# Shaping an antibody against a Curtobacterium sigma-70 domain

The target was an RNA polymerase sigma-70 region 2 domain-containing protein from an unclassified Curtobacterium. Its site comprised two helical stretches and the short loop joining them.

Target sequence: MDDDTGADAALLRRLANGDRAALADAFDRFAPTLVRSAWAVAASRQDVEEIVQDTFLTLWQQAATIDPATSALLPWLLVVCRDRARDQARRTERSADGRTQRGDRSRARRTKAVTHDEH

Starting antibody Fv: VH: QVQLVQSGGEVKKPGASVKVSCKASGYNFLDLSISWVRQAPGQGLEWMGWIDIRHRVTKYAQKVQGRVSMTIDTHTSTANMELRSLRSDDTAVYYCAKTKDLFSDLYGGEDEIVWGQGTTVTVSS VL: DVVMTQSPLSLPVTLGQPASISCRSSQSLLDSNGISDLSWFQQRPGQSPRRLIYKASNRDSGVPDRFSGSGSGTDFTLKISRVEAEDVGVYYCMQLAFVPDTFGGGTKVEIK

Co-folded model of the target and the binder:
């Protein structure tokens, strides 16, 4: 928690440059907090995993747009996590009527592959 | 293989507290999720709560919310459950069990469920 | 919480005959990969539970092949093809898709 601004900036630069080890480092550093946040709104293990994985996929995709001087990384991640949790709830409601599962599984597998390989 | 060894049985009076310990071996302690389950005499299994050790997430059964604490000691690879303000209907065998972990594919965890031997807690007036 | 309902609660069976135990969940256990995380446990008198089946149909290591699990979503069955004396005990289903992990009420298998 101490000196987080400098560590956040270094991590974001590495992510923006496509450094996959940075994604693994971000996962190790922030996943416990994001998991706790996801459990506040989800009840299934799979939903929690998907919410957290989608959050890190969003970080990977948007790292270059985050200004560490104006956004602390953990609060930013928590906002994304809550948005992913809301999106998950909407998808679960729609899936009760019809299945739209292939895209979501592909996204989750890509995230797992990236973090697994670098970890 | 994971082994879970629990502390010995206890006799308590109503209003007291009990702490049940669960020492784990044969696995990386940080990769464990531990459920606490109790079984009253002649009754079925009742989930008490759960702790995800790596992510430090704890959830408690609504029935015991406010009276229970589940903690860990990584140096001794021990999970602890404390139940406060004991009542006679807390008389049960208390089990710890290794259960399913989040992200087990990433951490190399096994999908194995292992139970401790049980700890009998008797609450008598 | 997900409610697990087992039937029957008591199952007297003749040695060598089949036994079948039903478990129903209050909501689907099916995940996006087509897996239902439902386990079956055997608890012999005076012992801790022992896992027999995981993910609805996979037999755990060392479990005799007379035990089989089937079902998906909300309806699950444990079958014992030929009951032996050592199969006496209480059988529980447990779902692991949701937290809290919840159990069925148990089915007591007895030799009649």
């Amino acid at each position: 928690m101490d000196d987080d601004t400098g560590a956040d900036a270094a991590l974001l630069r590495r992510l923006a440059n496509g450094d996959r080890a940075a994604l693994a480092d971000a996962f190790d550093r922030f996943a416990p907090t994001l998991v706790r946040s996801a459990w506040a709104v989800a009840a299934s293990r799979q939903d929690v995993e998907e919410i957290v994985q989608d959050t890190f996929l969003t970080l990977w995709q948007q790292a270059a747009t985050i200004d560490p001087a104006t956004s602390a990384l953990l609060p930013w991640l928590l906002v994304v996590c809550r948005d992913r949790a809301r999106d998950q709830a909407r998808r679960t409601e729609r899936s009760a009527d019809g299945r739209t599962q292939r895209g979501d599984r592909s996204r989750a597998r890509r995230t797992k592959a990236v973090t697994h390989d670098e970890h | 293989q994971v082994q879970l060894v629990q502390s010995g049985g206890e006799v308590k009076k109503p209003g007291a507290s009990v702490k049940v310990s669960c020492k784990a071996s044969g696995y990386n302690f940080l990769d464990l999720s531990i459920s606490w389950v109790r079984q009253a005499p002649g009754q079925g299994l009742e989930w008490m709560g759960w702790i995800d050790i790596r992510h430090r997430v704890t959830k408690y059964a609504q029935k015991v919310q406010g009276r229970v604490s589940m903690t860990i000691d990584t140096h001794t690879s021990t999970a602890n459950m404390e139940l406060r303000s004991l009542r006679s209907d807390d008389t049960a065998v208390y089990y710890c069990a290794k259960t399913k972990d989040l992200f087990s594919d990433l951490y190399g965890g096994e999908d194995e469920i292992v139970w401790g031997q049980g700890t009998t807690v008797t609450v008598s007036s | 919480d997900v409610v697990m309902t087992q039937s029957p609660l008591s199952l007297p069976v003749t040695l060598g005959q089949p036994a079948s135990i039903s478990c129903r969940s209050s909501q689907s256990l099916l995940d996006s990969n087509g897996i239902s995380d439902l386990s079956w446990f055997q608890q012999r008198p005076g012992q801790s539970p022992r896992r027999l089946i995981y993910k609805a149909s996979n037999r755990d290591s060392g479990v005799p092949d007379r035990f089989s699990g089937s079902g998906s979503g909300t309806d699950f069955t444990l079958k014992i093809s030929r009951v032996e004396a050592e199969d006496v005990g209480v059988y529980y289903c447990m779902q692991l898709a949701f937290v809290p992990d919840t159990f069925g009420g148990g089915t007591k298998v007895e030799i009649k």

All structures and the effects of all swaps were inferred from computational predictions, not measured. Antibody residues carry H: (heavy) or L: (light) and are numbered sequentially along each chain; target residues have no prefix. Each variant was built on, and compared with, the best design so far, called the template.

## The heavy-chain CDR3 loop

Initially, H:F103 rested against Q53 and H:L106 against F27. The first swap, H:S104->P, replaced a serine with no stable target contact. With proline engineered in, the target was predicted to find the antibody a tighter partner. Proline only grazed E49, but the pose shifted, bringing H:F103 onto V35 and L:V99 onto R45. Its ring may have stiffened the loop in a useful shape. This became the template.

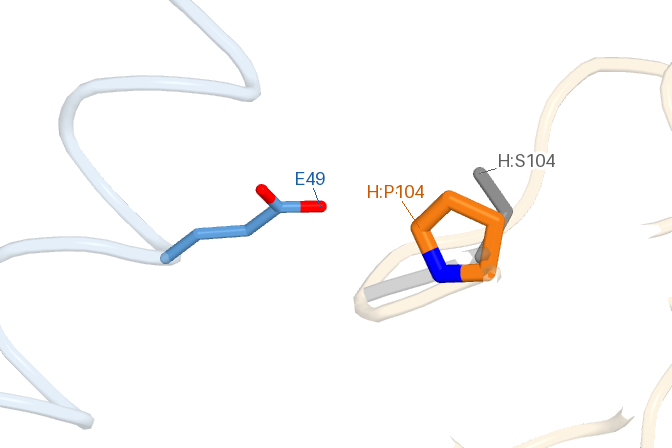
H:S104->P beside E49, with the old side chain gray, the new one orange and target residues blue. Here and below, any dashes link polar atoms that lie close in one sampled model; the discussion ignores those that don't recur across predictions.

H:K100->Y/H:D105->L changed a lysine lying against R45 and an aspartate with no regular partner. As a result, much predicted affinity was lost. The pose moved, leaving tyrosine just brushing R45 and leucine just brushing H116, so neither hydrophobic group appeared well seated.

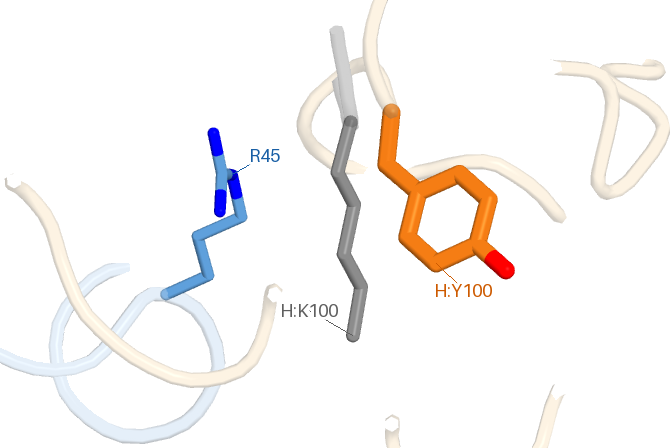
H:K100->Y beside target R45.

The next variant carried H:K100->Y alone, again replacing the lysine against R45. Modelled binding was worse than the template's. Tyrosine still leaned on R45 and H:D105 gained H116, but L:V99 lost R45, perhaps disturbed by the bulky ring. The milder loss implied that H:D105->L had added harm in the pair.

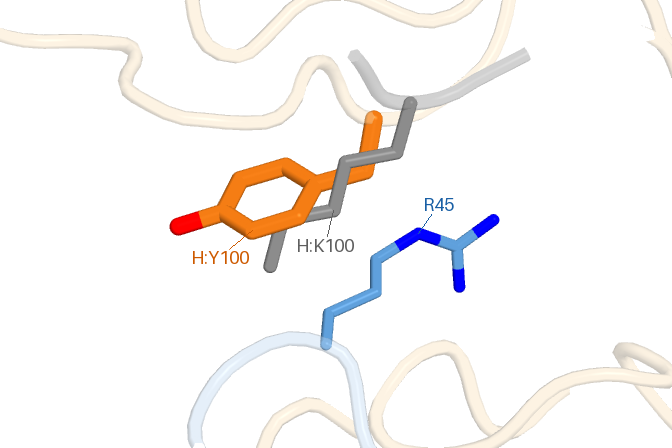
The single swap H:K100->Y with R45.

## The loops surrounding the two helices

In L:S32->D/L:F98->V, the serine had hydrogen-bonded to Q46 and the phenylalanine had covered A43 and S44. Following these swaps, the antibody was expected to bind about as strongly as before. Valine retained both loop contacts, suggesting that a ring was unnecessary there. Aspartate kept a backbone hydrogen bond to Q46 but approached the similarly charged E50, and L:V99 lost R45. Neither swap was kept.

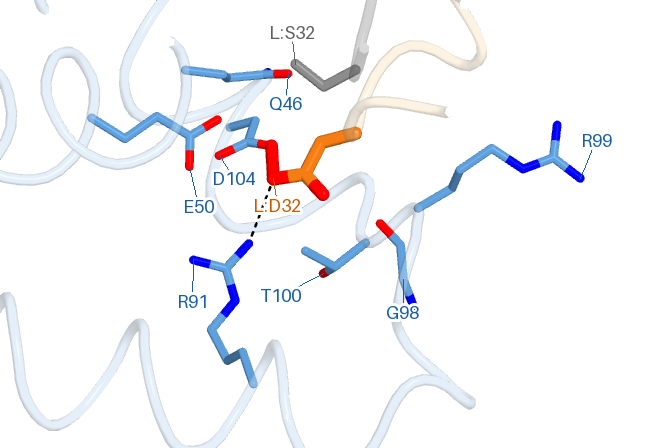
L:S32->D among target residues including Q46 and E50.

H:H55->F/H:K100->Y altered the lysine against R45 and a histidine that touched P32 and V35 and made a backbone hydrogen bond to R36. This variant was predicted to be looser than the template. Phenylalanine preserved those contacts and added A31; tyrosine stayed on R45, which L:V99 again lost. The tyrosine swap alone could account for the decline.

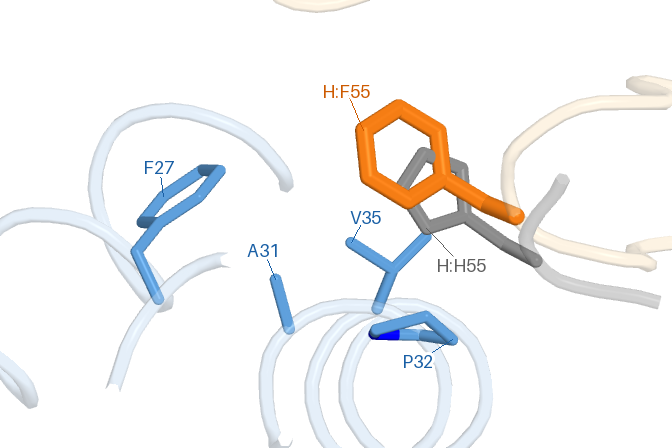
H:H55->F with F27, A31, P32 and V35.

H:D52->Q/H:L102->I replaced an aspartate without lasting contacts and a leucine nestled among V35, W39, R45 and E49. With both introduced, the target was expected to find a far looser partner. The antibody adopted a different pose, with isoleucine against L23 and W60 and glutamine still unengaged. Isoleucine's branching near the backbone may have fitted the original hollow poorly, although neither swap was isolated.

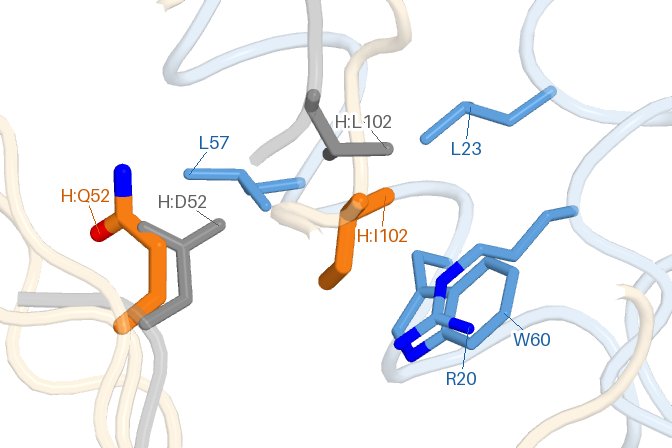
H:L102->I/H:D52->Q with R20, L23, L57 and W60, the old binder overlaid on the new pose.

H:D105->E lengthened an acidic side chain that had no consistent partner. Predicted affinity was neither appreciably gained nor lost. Glutamate found no partner either, consistent with an exposed position that tolerated either acid. The template kept aspartate.

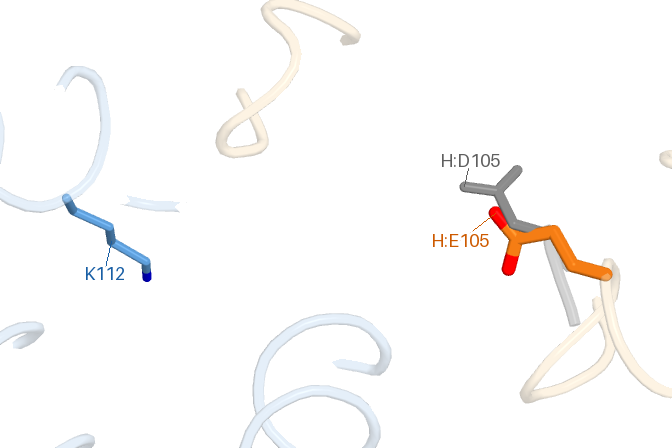
H:D105->E with target K112.

## Both CDR3 loops around R45

In H:K100->R/L:V99->L, both original residues touched R45; the valine also met W39 and shared a main-chain hydrogen bond with A43. Computed binding was far worse than the template's. Arginine gained a backbone hydrogen bond to R45 but placed two positive charges close together, while leucine kept W39 and A43 but lost R45. Repulsion, poorer packing or both may have been responsible.

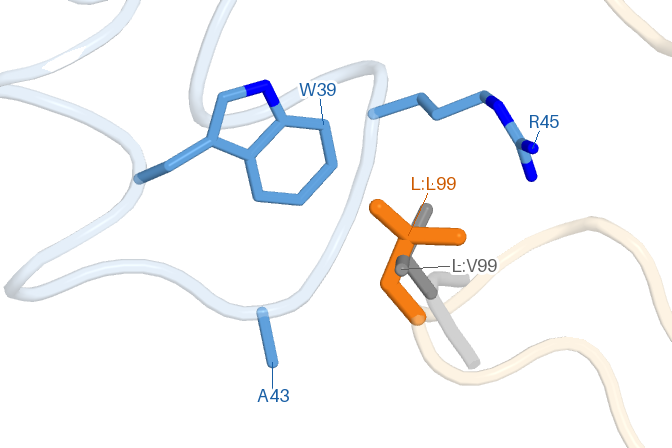
L:V99->L with W39, A43 and R45.

H:T99->V/L:D101->K changed a threonine that skimmed R45 and an aspartate that formed a salt bridge with it. Following the swaps, the antibody was predicted to bind much more weakly. No reliable pose emerged. Reversing the charge opposite R45 was the likeliest cause, though the valine could have contributed.

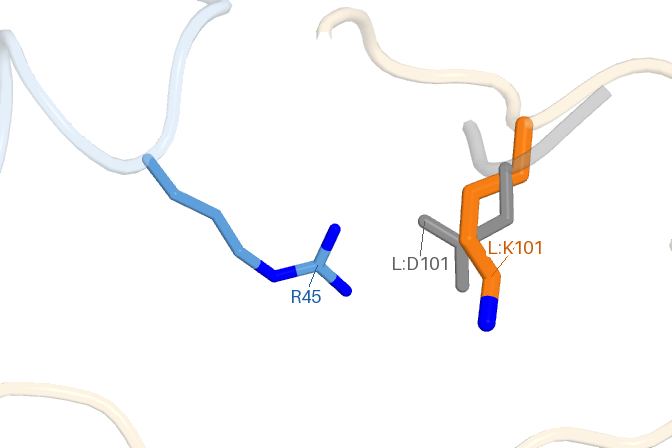
L:D101->K with R45, the variant overlaid on the template's pose.

H:D105->L/H:L106->F replaced the unengaged aspartate and the leucine against F27. The prediction was for a far looser binder. It could not be placed with confidence, so contacts offered no explanation, although leucine at H:105 had already seemed unfavorable.

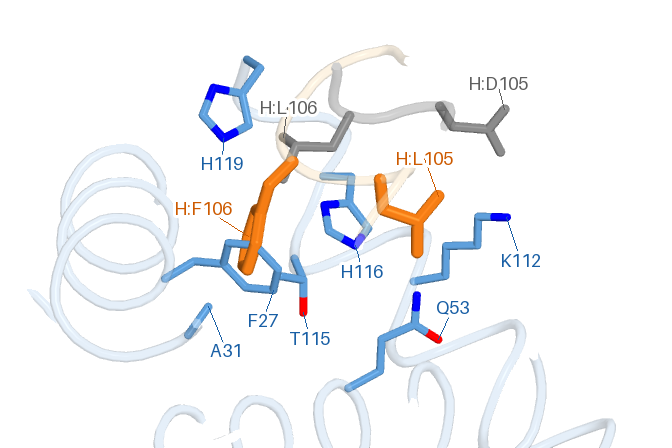
H:D105->L/H:L106->F overlaid on the template's pose, with target residues including F27, Q53 and H116.

H:L102->H/L:L96->Y altered the leucine among V35, W39, R45 and E49 and another with a backbone hydrogen bond to R45. With these swaps, the target was predicted to find a much looser partner. The pose became uncertain. Polar histidine may have suited the hollow poorly, or tyrosine may have crowded the light-chain loop.

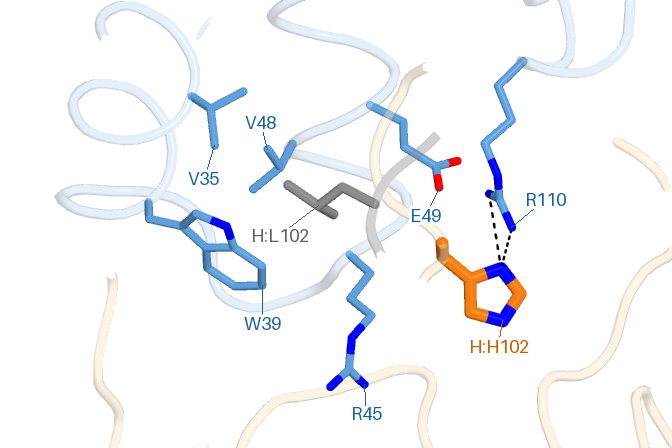
H:L102->H with V35, W39, R45, V48, E49 and R110.

## CDR-H2 and the rim of the site

In H:R56->D/L:A97->S, the arginine had lightly touched R36 and the alanine had shared a main-chain hydrogen bond with R45. As a result of the pair, predicted affinity was gained. Both contacts persisted and so did not explain the gain. An acid near R36 plausibly relieved repulsion, but serine's contribution could not be separated. Both swaps entered the template.

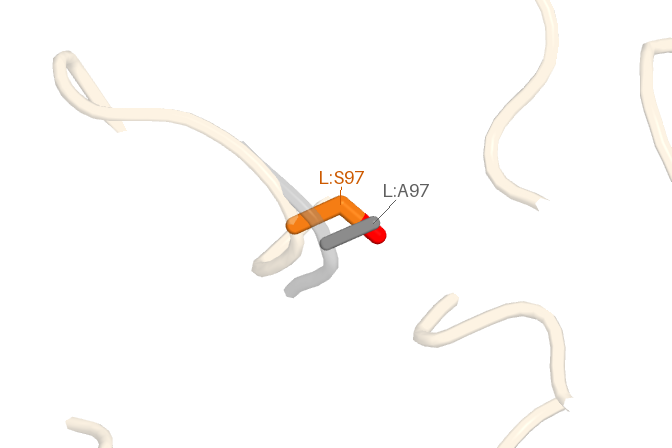
L:A97->S, with no target residue near enough to draw.

H:H55->Y/L:N33->G replaced the histidine contacting P32, V35 and R36 and an asparagine at the fringe of Q46. Modelled binding was roughly on par with the template's. Tyrosine added A31 and glycine still skimmed Q46, but H:F103 lost V35, possibly offsetting the extra contact. The template stayed unchanged.

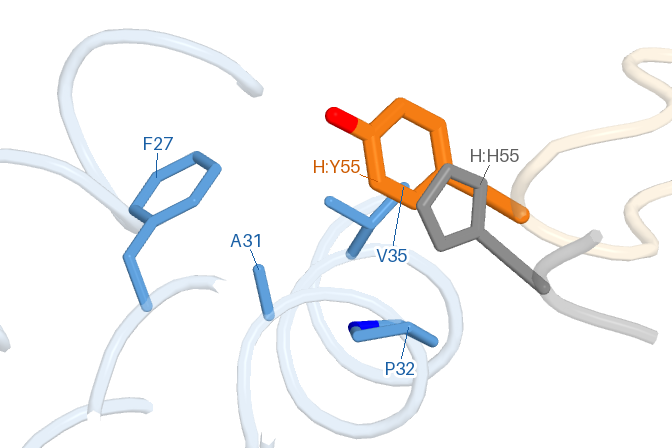
H:H55->Y with F27, A31, P32 and V35.

H:K100->Y/H:D105->L then recurred. In this template, the lysine lay against R45 and made a backbone hydrogen bond to it, while the aspartate grazed H119. Following the swaps, the antibody was expected to bind far more weakly. Tyrosine lost the hydrogen bond and scarcely reached R45, and leucine found no stable partner, probably leaving hydrophobic surface exposed.

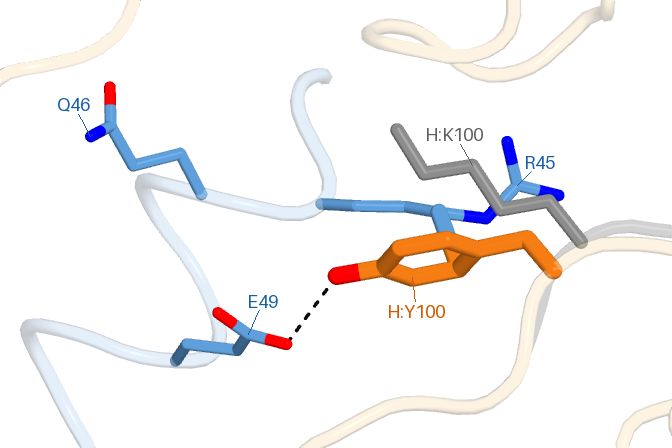
H:K100->Y with R45, Q46 and E49.

H:K100->Y alone replaced that same R45-bound lysine. This variant was predicted to be looser than the template. Tyrosine made only glancing contact, the hydrogen bond disappeared, and L:V99 lost R45. Flexible lysine apparently fitted better, and the comparison again implicated H:D105->L in the pair's larger loss.

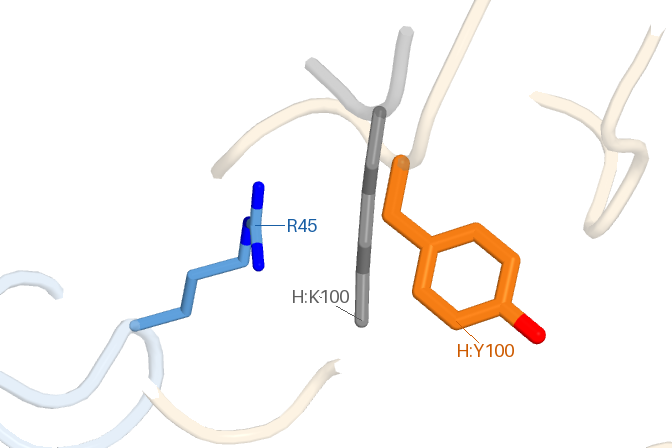
H:K100->Y next to target R45.

## The patch around F27

H:L106->F/L:L96->G changed one leucine now touching F27, T115 and H119 and another with a backbone hydrogen bond to R45. With both installed, the target was expected to find a far looser partner. No dependable pose was obtained. Glycine may have made the light-chain loop too flexible, but no contacts were available to support this.

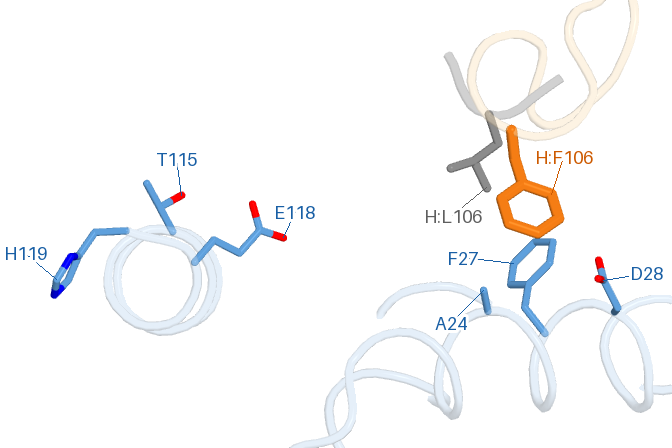
H:L106->F with A24, F27, D28, T115, E118 and H119.

H:W50->Y/H:L106->F replaced a tryptophan resting on W39 and the leucine against F27, T115 and H119. As a result, computed affinity was gained. Phenylalanine settled against A24 and F27, tyrosine lightly touched W39 and R45, and H:V57 lost R36. The ring plausibly suited this nonpolar patch, and its earlier losses may have reflected the accompanying swaps. Neither change was tested alone, and both were kept.

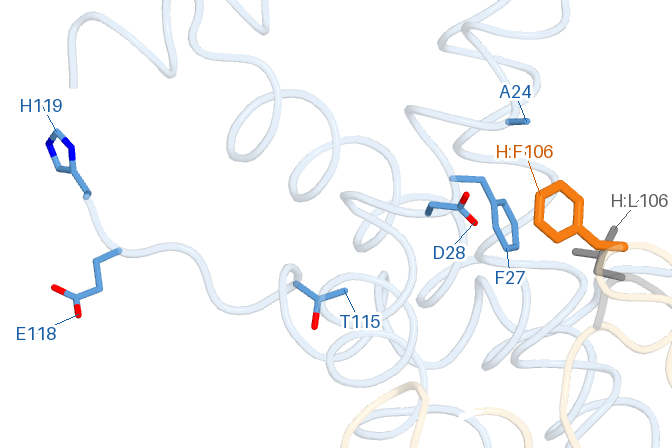
H:L106->F among target residues including A24, F27 and D28.

## The assembled interface

This last variant was the best overall, with a confidently modelled interface and far better predicted binding than the start. It carried H:W50->Y/H:R56->D/H:S104->P/H:L106->F/L:A97->S.

Final sequence: VH: QVQLVQSGGEVKKPGASVKVSCKASGYNFLDLSISWVRQAPGQGLEWMGYIDIRHDVTKYAQKVQGRVSMTIDTHTSTANMELRSLRSDDTAVYYCAKTKDLFPDFYGGEDEIVWGQGTTVTVSS VL: DVVMTQSPLSLPVTLGQPASISCRSSQSLLDSNGISDLSWFQQRPGQSPRRLIYKASNRDSGVPDRFSGSGSGTDFTLKISRVEAEDVGVYYCMQLSFVPDTFGGGTKVEIK

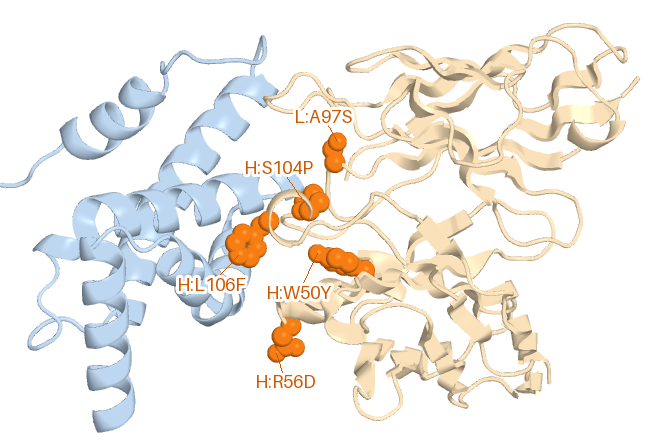
The final complex, with the target pale blue, the binder pale orange and side chains differing from the start as orange spheres.

The predictions favored a binder that surrounded R45. This meant an acid at L:D101, a flexible lysine at H:K100, compact hydrophobic groups at H:L102 and L:V99, and backbone hydrogen bonds from L:L96 and L:S97. Nearby, L:F98 covered A43 and S44, while the small, polar L:S32 hydrogen-bonded to Q46 and E50.

They also favored aromatic rings around F27, supplied by H:F103, H:F106 and H:Y107, with proline at H:104 in the same loop. H:V57 and H:K59 covered W39, H:H55 lay over A31, P32 and V35, and an acid at H:56 may have complemented R36.

The clearest things to avoid were tyrosine at H:100 and, at least alongside it, leucine at H:105. Evidence from paired swaps also argued against arginine at H:100 with leucine at L:99, a positive charge at L:101, and replacing H:L102 or L:L96.